Biochemist: The target is a polymerase nucleotidyl transferase domain-containing protein: MRLKTSKRGIKEIEYLLPKIKQHMVDTYGGRLESVVLFGSFAKNNATSGSDIDIAIILKGDVNTSREIDRIIGFISDTGLEHDELISILPVSSDDIDNSAWPLYKSLREEGVAI

The starting nanobody, numbered sequentially along its chain, is: QVQLVESGGGSVQAGGSLRLSCAASGRTDSLHAMAWFRQAPGKERENVAVIILGNGVTYYAESVKGRFTISRDNAKNTVYLQMNSLKPEDTAVYYCAAKKRWLVPPDDPNGYDYWGQGTQVTVSS

Folding the sequences together gives this model.
């Protein structure tokens, strides 16, 4: 069996990351603790159909639906403009350090703050 | 808790190569990334290269892309910086650094918890 597609990584989307970071800074201000790339792009193992996985680490309680609603317009527009799929994971800073969930462990170990 | 020891510095002519090594010892299992920084006289310390330890992904300063390569040997807890096509402007003290704080960008020196003593690299024209 032969793989025909090149793997993609952070270099292929590096041009886009400052735009995503700046929007989160503008939206959340001091509540924003960090913006973190994770998933297949952070591992240099993305394919053409892979999402750009972004965690936004926020101080205080986080309601995932509310935070996504706040930013989905920007994310959808930016994804369409650049022919990329952008997936956002809002996370409370309290949860990320203390959680044993495999996703949060992977985020801590392999995530790249931007 | 983590000790970093650099080696491999020295003097070379422009166009030459050097390989720096950084041996890490102690509680290295909690580290998120290791990096090389450099500081020329009168200038701020700047990031040169980063390696993320969980997946091996690397980052480089624009001024060294294509000339420098960061790598590691997990069996020896050693990180290397291969420096090719050296220029006089690469002259600096080079520092190995390691970080636990993964929420700070990897090119920010303030995010690094452990630092080596530094090794001098001098490139003459």
């Amino acid at each position: 069996m032969r793989l025909k597609t090149s793997k993609r990584g952070i270099k292929e989307i590096e041009y886009l990351l400052p735009k995503i970071k700046q929007h989160m800074v503008d939206t959340y201000g001091g509540r924003l603790e960090s913006v973190v790339l994770f998933g297949s792009f952070a591992k240099n193992n993305a394919t053409s159909g892979s999402d750009i996985d972004i965690a936004i680490i926020l101080k205080g309680d986080v309601n995932t639906s509310r935070e996504i609603d706040r930013i989905i317009g920007f994310i959808s527009d930016t994804g369409l403009e650049h022919d990329e799929l952008i997936s956002i994971l809002p996370v409370s800073s309290d949860d990320i350090d203390n959680s044993a969930w495999p996703l949060y462990k992977s985020l801590r170990e392999e995530g790249v703050a931007i | 808790q983590v000790q970093l020891v650099e080696s491999g510095g020295g003097s070379v002519q422009a166009g030459g190569s050097l390989r720096l090594s950084c041996a890490a010892s102690g509680r290295t299992d909690s580290l998120h990334a290791m990096a090389w920084f450099r500081q020329a006289p009168g200038k701020e310390r700047e990031n040169v290269a980063v390696i993320i330890l969980g997946n091996g992904v690397t980052y480089y300063a624009e001024s060294v892309k294509g000339r420098f390569t960061i790598s590691r040997d997990n069996a020896k807890n050693t990180v290397y910086l291969q420096m090719n096509s050296l220029k006089p402007e690469d002259t600096a003290v080079y520092y190995c650094a390691a970080k636990k704080r993964w929420l700070v960008p990897p090119d920010d020196p303030n995010g690094y918890d452990y630092w080596g003593q530094g090794t001098q690299v001098t490139v003459s024209s």

Structural biologist: Every structure and binding outcome here is computed, and none is measured.

Biochemist: What happens with Tyr59 to Val and Pro105 to Ile in the nanobody?

Structural biologist: Predicted binding is greatly reduced, so the starting design remains the template. Tyr59 in CDR2 lies against target Ile10 and Val112, and Pro105 in CDR3 against target Ala113. The variant has no reliable pose, but losing proline's rigidity may unsettle CDR3.

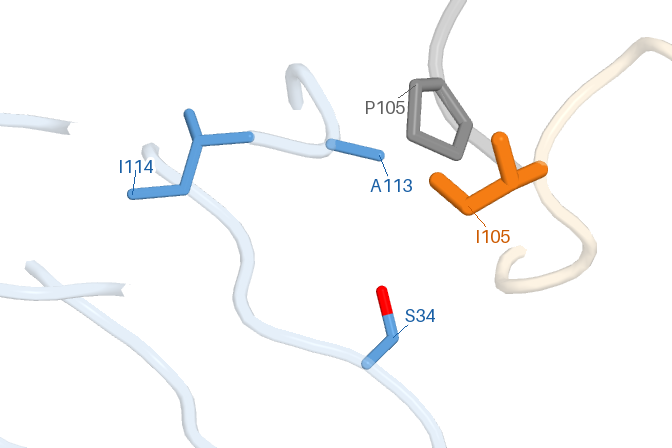
Pro105 to Ile near target Ser34, Ala113 and Ile114, with old side chains gray, new ones orange and target residues blue. Throughout, dashed lines are the polar contacts of just the one model drawn; the discussion ignores those that don't recur across predictions.

Biochemist: And Tyr59 to Val with Pro105 to Lys?

Structural biologist: The calculation strongly disfavors it, again leaving the placement uncertain. Lysine puts a flexible, charged chain where proline meets a small nonpolar target residue, plausibly a poor exchange.

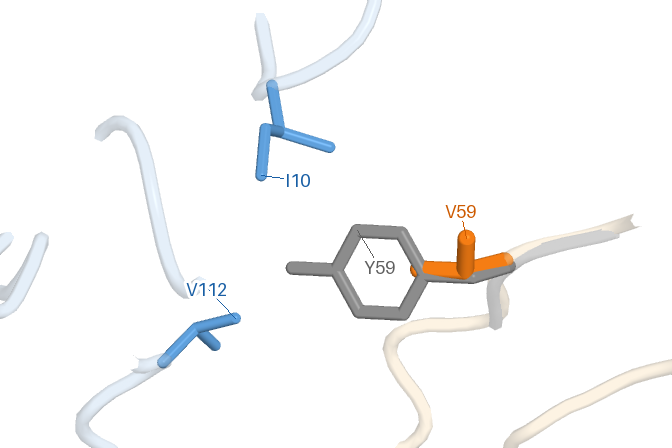
Tyr59 to Val near target Ile10 and Val112, overlaid on the earlier pose.

Biochemist: What about Tyr59 to Val with Leu103 to Tyr?

Structural biologist: Predicted binding is improved, and this becomes the template. Val59 makes no lasting contact. In CDR3, Tyr103 keeps leucine's backbone hydrogen bond to target Ser34 but shifts its packing from target Glu33 and Ser34 to Ile96, a suitable nonpolar partner for a ring. Binder Trp102 gains target Ile57, and binder Ser30 gains a backbone hydrogen bond to target Arg108. Since Val59 is tolerated here, the earlier losses probably trace to replacing Pro105.

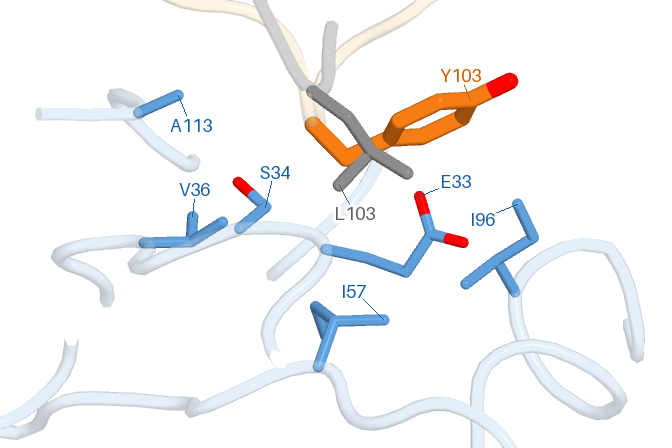
Leu103 to Tyr among target Glu33, Ser34, Ile57 and Ile96.

Biochemist: How do Leu31 to Trp and Val104 to Ile fare?

Structural biologist: Predicted binding is essentially unchanged, and the template stays. Leu31 in CDR1 only grazes target Arg108, and tryptophan finds no stable partner. Either residue at 104 just brushes target Ala113, so the added bulk seems to find little to grip.

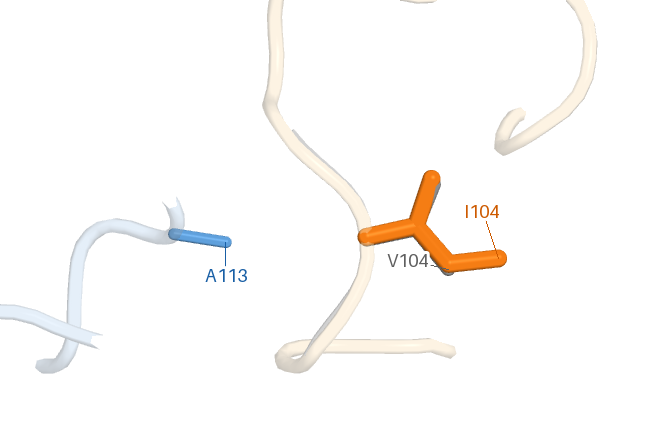
Val104 to Ile beside target Ala113.

Biochemist: What of Gly54 to Arg, Trp102 to Met and Tyr103 to Leu?

Structural biologist: Together they are predicted to weaken binding greatly, with no dependable pose. Gly54 in CDR2 skims target Glu109 and Glu110, while Trp102 covers target Val36, Ile57, Ile96, Leu107 and Arg108. Methionine may be too slender for that largely hydrophobic patch, though the ring at 103 goes too.

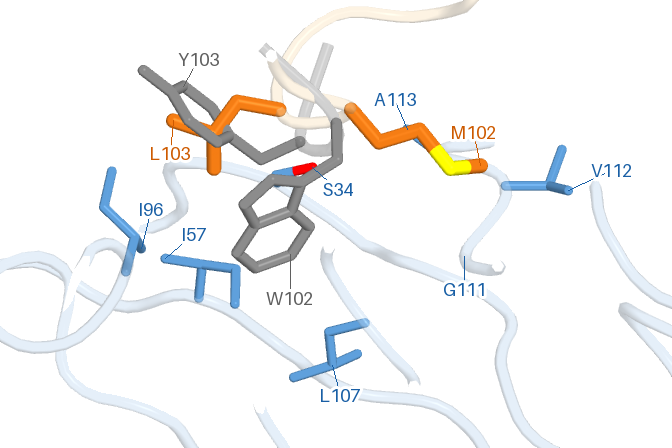
Trp102 to Met and Tyr103 to Leu near target Ser34, Ile57, Ile96 and Leu107, overlaid on the earlier pose.

Biochemist: And Ser30 to Trp with Tyr103 to Met?

Structural biologist: Predicted binding is reduced. Trp30 loses serine's backbone hydrogen bond to target Arg108. Met103 keeps the bond to target Ser34 but rests against Ser34 and Ile57 instead of Ile96, while binder Trp102 loses target Ile57. Either substitution could be responsible.

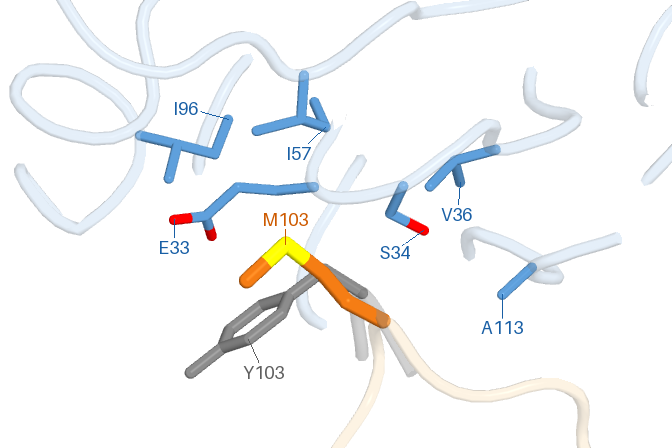
Tyr103 to Met among target Ser34, Ile57 and Ile96.

Biochemist: What does Trp102 to Met do alongside Pro106 to Phe?

Structural biologist: The pair is heavily disfavored by the calculation, and its pose is unresolved. The broad tryptophan ring is removed again, and a bulky phenylalanine may crowd the spot where Pro106 meets target Val112.

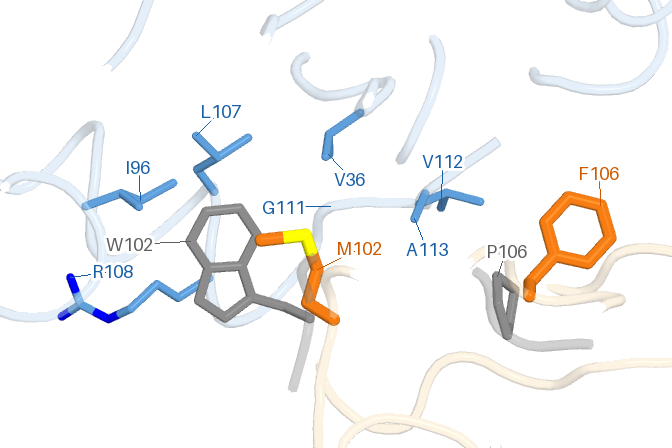
Trp102 to Met and Pro106 to Phe near target Ile96, Leu107, Arg108 and Val112.

Biochemist: How about His32 to Asn, Gly54 to Lys and Pro106 to Leu?

Structural biologist: Predicted binding drops sharply, without a trustworthy pose. His32 in CDR1 hydrogen bonds to the backbone of target Arg108 and Gly111, which the shorter asparagine may not reach. Lysine might suit the target glutamates near 54, but could lack room. Neither can be separated from the change beside target Val112.

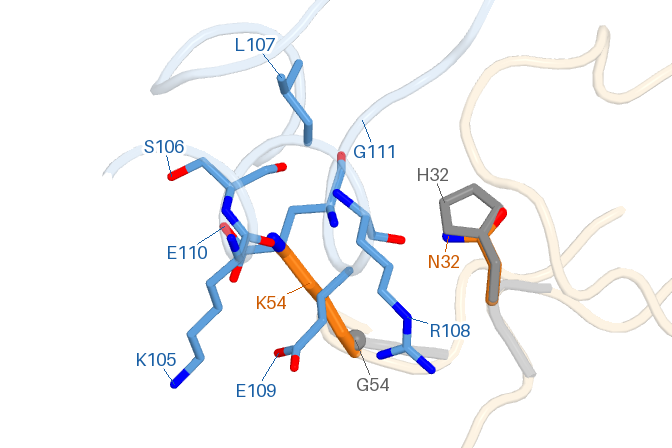
His32 to Asn and Gly54 to Lys along target Arg108 to Gly111, overlaid on the earlier pose.

Biochemist: And Ile52 to Gln, Trp102 to Met and Pro105 to Tyr?

Structural biologist: The calculation strongly disfavors these and cannot settle on a placement. Ile52 in CDR2 lies against target Glu110 and Val112, where polar glutamine may fit poorly. Every Met102 variant so far fares badly, though always with other substitutions.

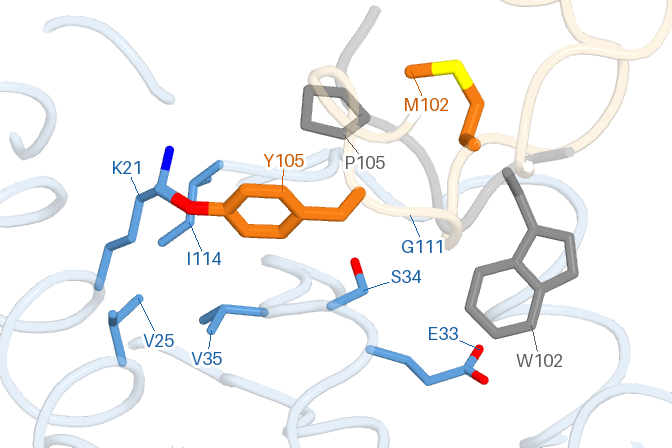
Trp102 to Met and Pro105 to Tyr, with target Glu33, Ser34, Gly111 and Ile114.

Biochemist: What comes of His32 to Ser and Val57 to Tyr?

Structural biologist: They are predicted to weaken binding severely, and no convincing pose emerges. Serine is probably too short for histidine's hydrogen bonds, and tyrosine may be too large where Val57 in CDR2 meets target Lys43.

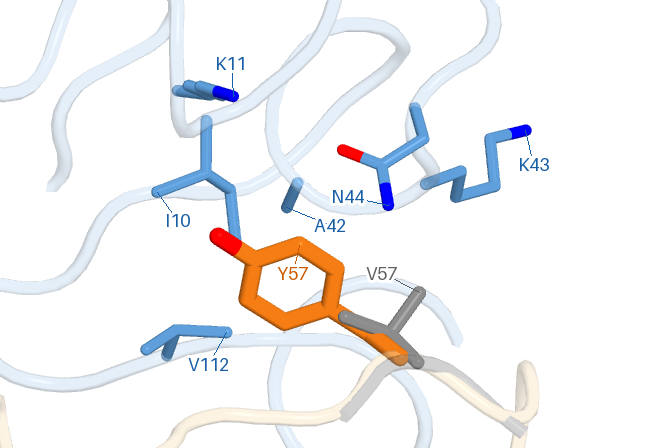
Val57 to Tyr near target Ile10, Lys43 and Asn44, overlaid on the earlier pose.

Biochemist: What about Asn55 to Ser with Tyr103 to Lys?

Structural biologist: Predicted binding is greatly improved, making this the template. Ser55 in CDR2 touches target Glu110 as asparagine does. Lys103 gives up target Ile96 but keeps the Ser34 backbone bond, lies along Glu33, Ser34 and Ile57, forms salt bridges with Glu33 and Asp97, and hydrogen bonds to Ser93. Matching this acidic area plausibly outweighs losing binder Ser30's bond to target Arg108, although Ser55 may contribute.

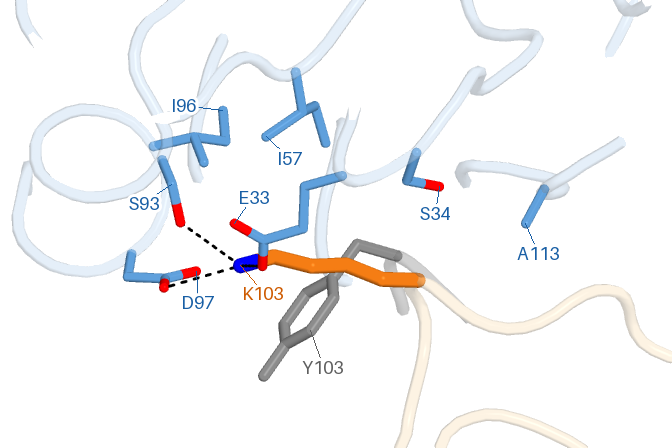
Tyr103 to Lys among target Glu33, Ser34, Ser93 and Asp97.

Biochemist: And Val104 to Glu with Pro105 to Tyr?

Structural biologist: Predicted binding is much reduced. Glu104 still only brushes target Ala113, and Tyr105 keeps proline's contacts with target Ala113 and Ile114. However, binder Lys103 loses target Ile57 and binder Pro106 loses target Val112, suggesting that proline helps position its neighbors.

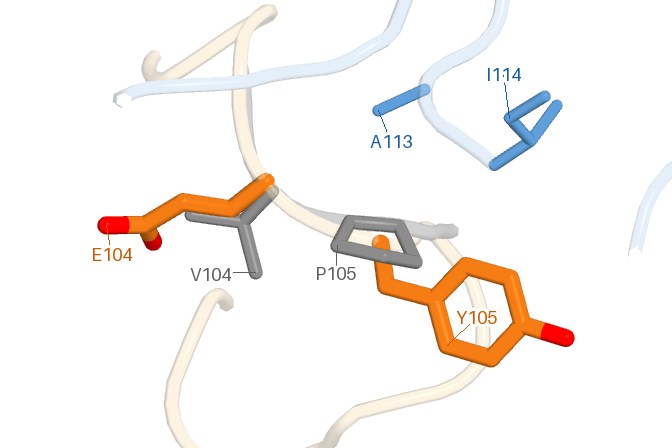
Val104 to Glu and Pro105 to Tyr beside target Ala113 and Ile114.

Biochemist: How do Trp102 to Tyr, Lys103 to Tyr and Pro106 to Ile fare?

Structural biologist: They are predicted to strengthen binding and are carried into the template. Tyr102 lets go of target Val36 and Ile57 but retains Ile96, Leu107 and Arg108, adding a hydrogen bond to the Ile96 backbone. Tyr103 trades the salt bridges for packing against target Ile96. Ile106 keeps target Val112 and gains a backbone hydrogen bond with Ala113, fitting for a residue that has the amide hydrogen proline lacks. Binder Ser30, Leu31 and His32 also gain contacts with target Arg108. No one substitution can claim the gain.

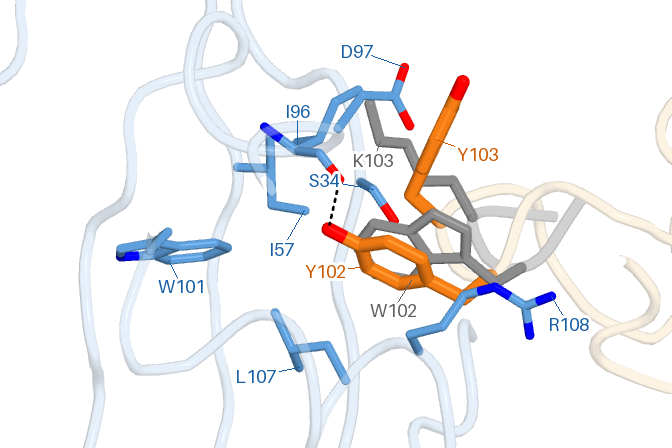
Trp102 to Tyr and Lys103 to Tyr among target Ser34, Ile96, Leu107 and Arg108.

Biochemist: What happens with Ile52 to Val and Ser55 to Arg?

Structural biologist: The calculation disfavors them by a wide margin. The shorter Val52 keeps target Glu110 but loses Val112. Arg55 leaves target Glu110 for Lys43, a like-charged neighbor, and binder Val57 loses target Asn44. Lost packing and charge repulsion could both matter.

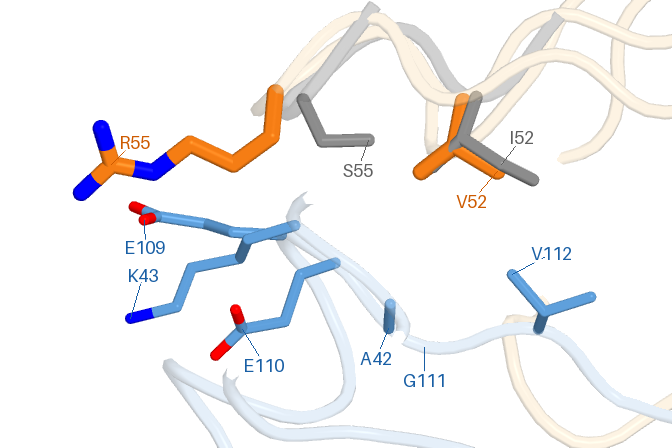
Ile52 to Val and Ser55 to Arg near target Lys43, Glu110 and Val112.

Biochemist: And Ser30 to Gln, Tyr102 to Thr and Val104 to His?

Structural biologist: Predicted binding falls steeply. Gln30 and Thr102 hold no persistent contacts, while His104 stays marginal at target Ala113. Binder Leu31 and His32 lose contacts with target Arg108, and binder Gly54 loses its backbone bond with target Glu109. Threonine is probably too small to replace the ring.

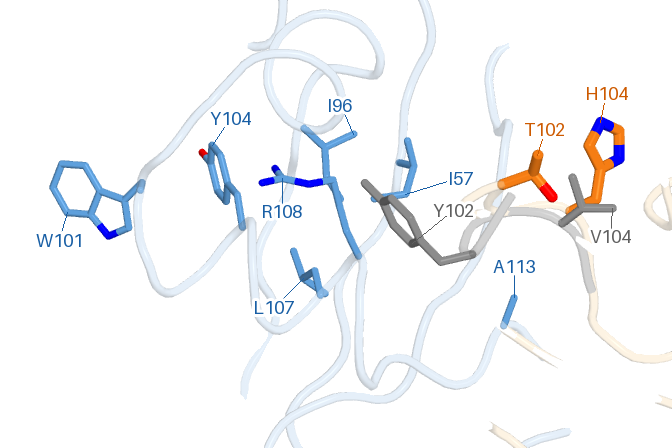
Tyr102 to Thr and Val104 to His near target Ile96, Leu107, Arg108 and Ala113.

Biochemist: What of His32 to Tyr with Gly54 to His?

Structural biologist: This pair is predicted to weaken binding greatly. Tyr32 keeps the hydrogen bond to target Gly111 but loses Arg108. His54 leans against target Glu109 without glycine's backbone bond, and binder Ile52 and Ser55 lose target Glu110. The larger residues may hold the loops away.

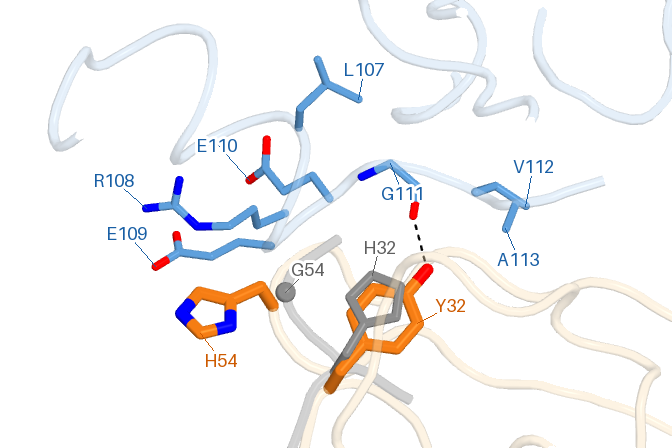
His32 to Tyr and Gly54 to His along target Arg108 to Gly111.

Biochemist: How about Ile52 to Tyr, Lys100 to Asn and Tyr103 to Phe?

Structural biologist: Predicted binding is far weaker, with no credible pose. Lys100 in CDR3 hardly reaches target Arg108, and Phe103 retains a ring, so crowding by Tyr52 at target Glu110 and Val112 is a possible but unproven cause.

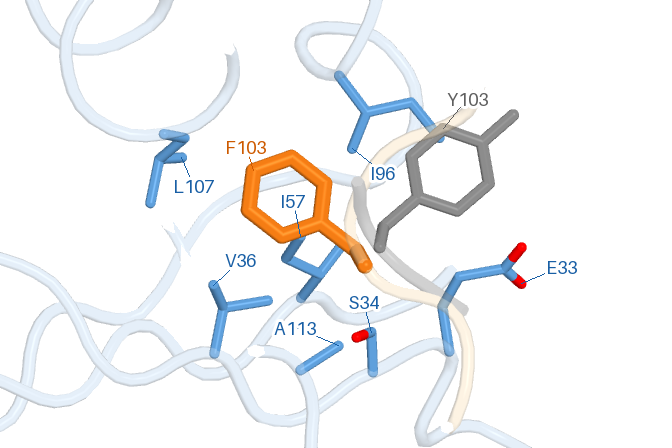
Tyr103 to Phe near target Ser34, Ile57 and Ile96, overlaid on the earlier pose.

Biochemist: And Val57 to Asn with Tyr102 to Trp?

Structural biologist: Predicted binding is reduced. Asn57 exchanges packing against target Lys43 and Asn44 for contact with Ile10 and hydrogen bonds to Asn44 and the Ala42 backbone. Trp102 regains target Val36 and Ile57 but lacks tyrosine's bond to Ile96, and binder Leu31 and His32 lose contacts with target Arg108. The new contacts apparently do not repay those losses.

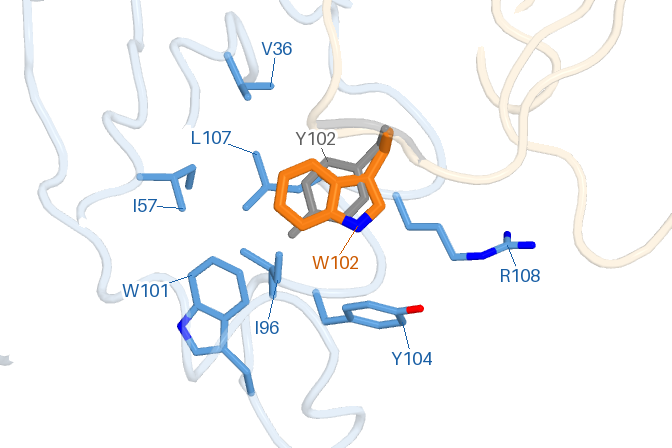
Tyr102 to Trp among target Val36, Ile57, Ile96, Leu107 and Arg108.

Biochemist: Which design comes out best overall?

Structural biologist: The template carrying Asn55 to Ser, Tyr59 to Val, Trp102 to Tyr, Leu103 to Tyr and Pro106 to Ile has a confidently modelled interface and far better predicted binding than the start: QVQLVESGGGSVQAGGSLRLSCAASGRTDSLHAMAWFRQAPGKERENVAVIILGSGVTVYAESVKGRFTISRDNAKNTVYLQMNSLKPEDTAVYYCAAKKRYYVPIDDPNGYDYWGQGTQVTVSS

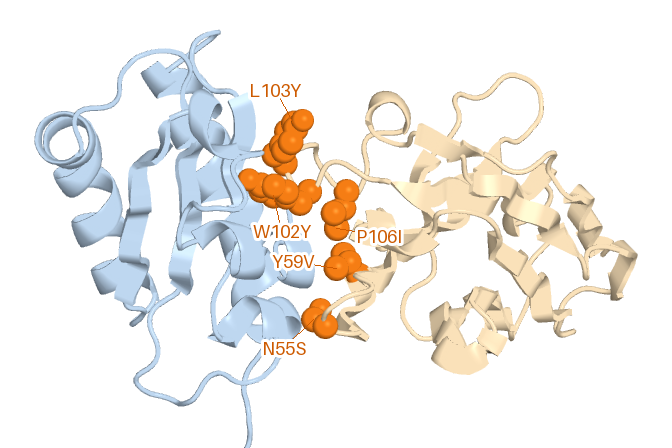
The final complex, with the target pale blue, the binder pale orange and side chains differing from the start as orange spheres.

Biochemist: What does this target want from a binder?

Structural biologist: The predictions favor an aromatic residue at binder position 102, covering target Ile96, Leu107 and Arg108. Position 103 bonds through its backbone to target Ser34, and can use tyrosine against Ile96 or lysine against Glu33 and Asp97. They also favor Pro105 followed by Ile106 along target Val112 to Ile114.

Around target Arg108 to Val112, the favored binder residues are Ser30 and His32 for hydrogen bonding, Ile52 for packing, and small Gly54 and Ser55 for close approach, with Val57 beside target Lys43. The calculations argue against losing the ring at 102, replacing Pro105 or His32, and adding bulk at 52, 54, 55 or 57, though each warning rests on combined substitutions.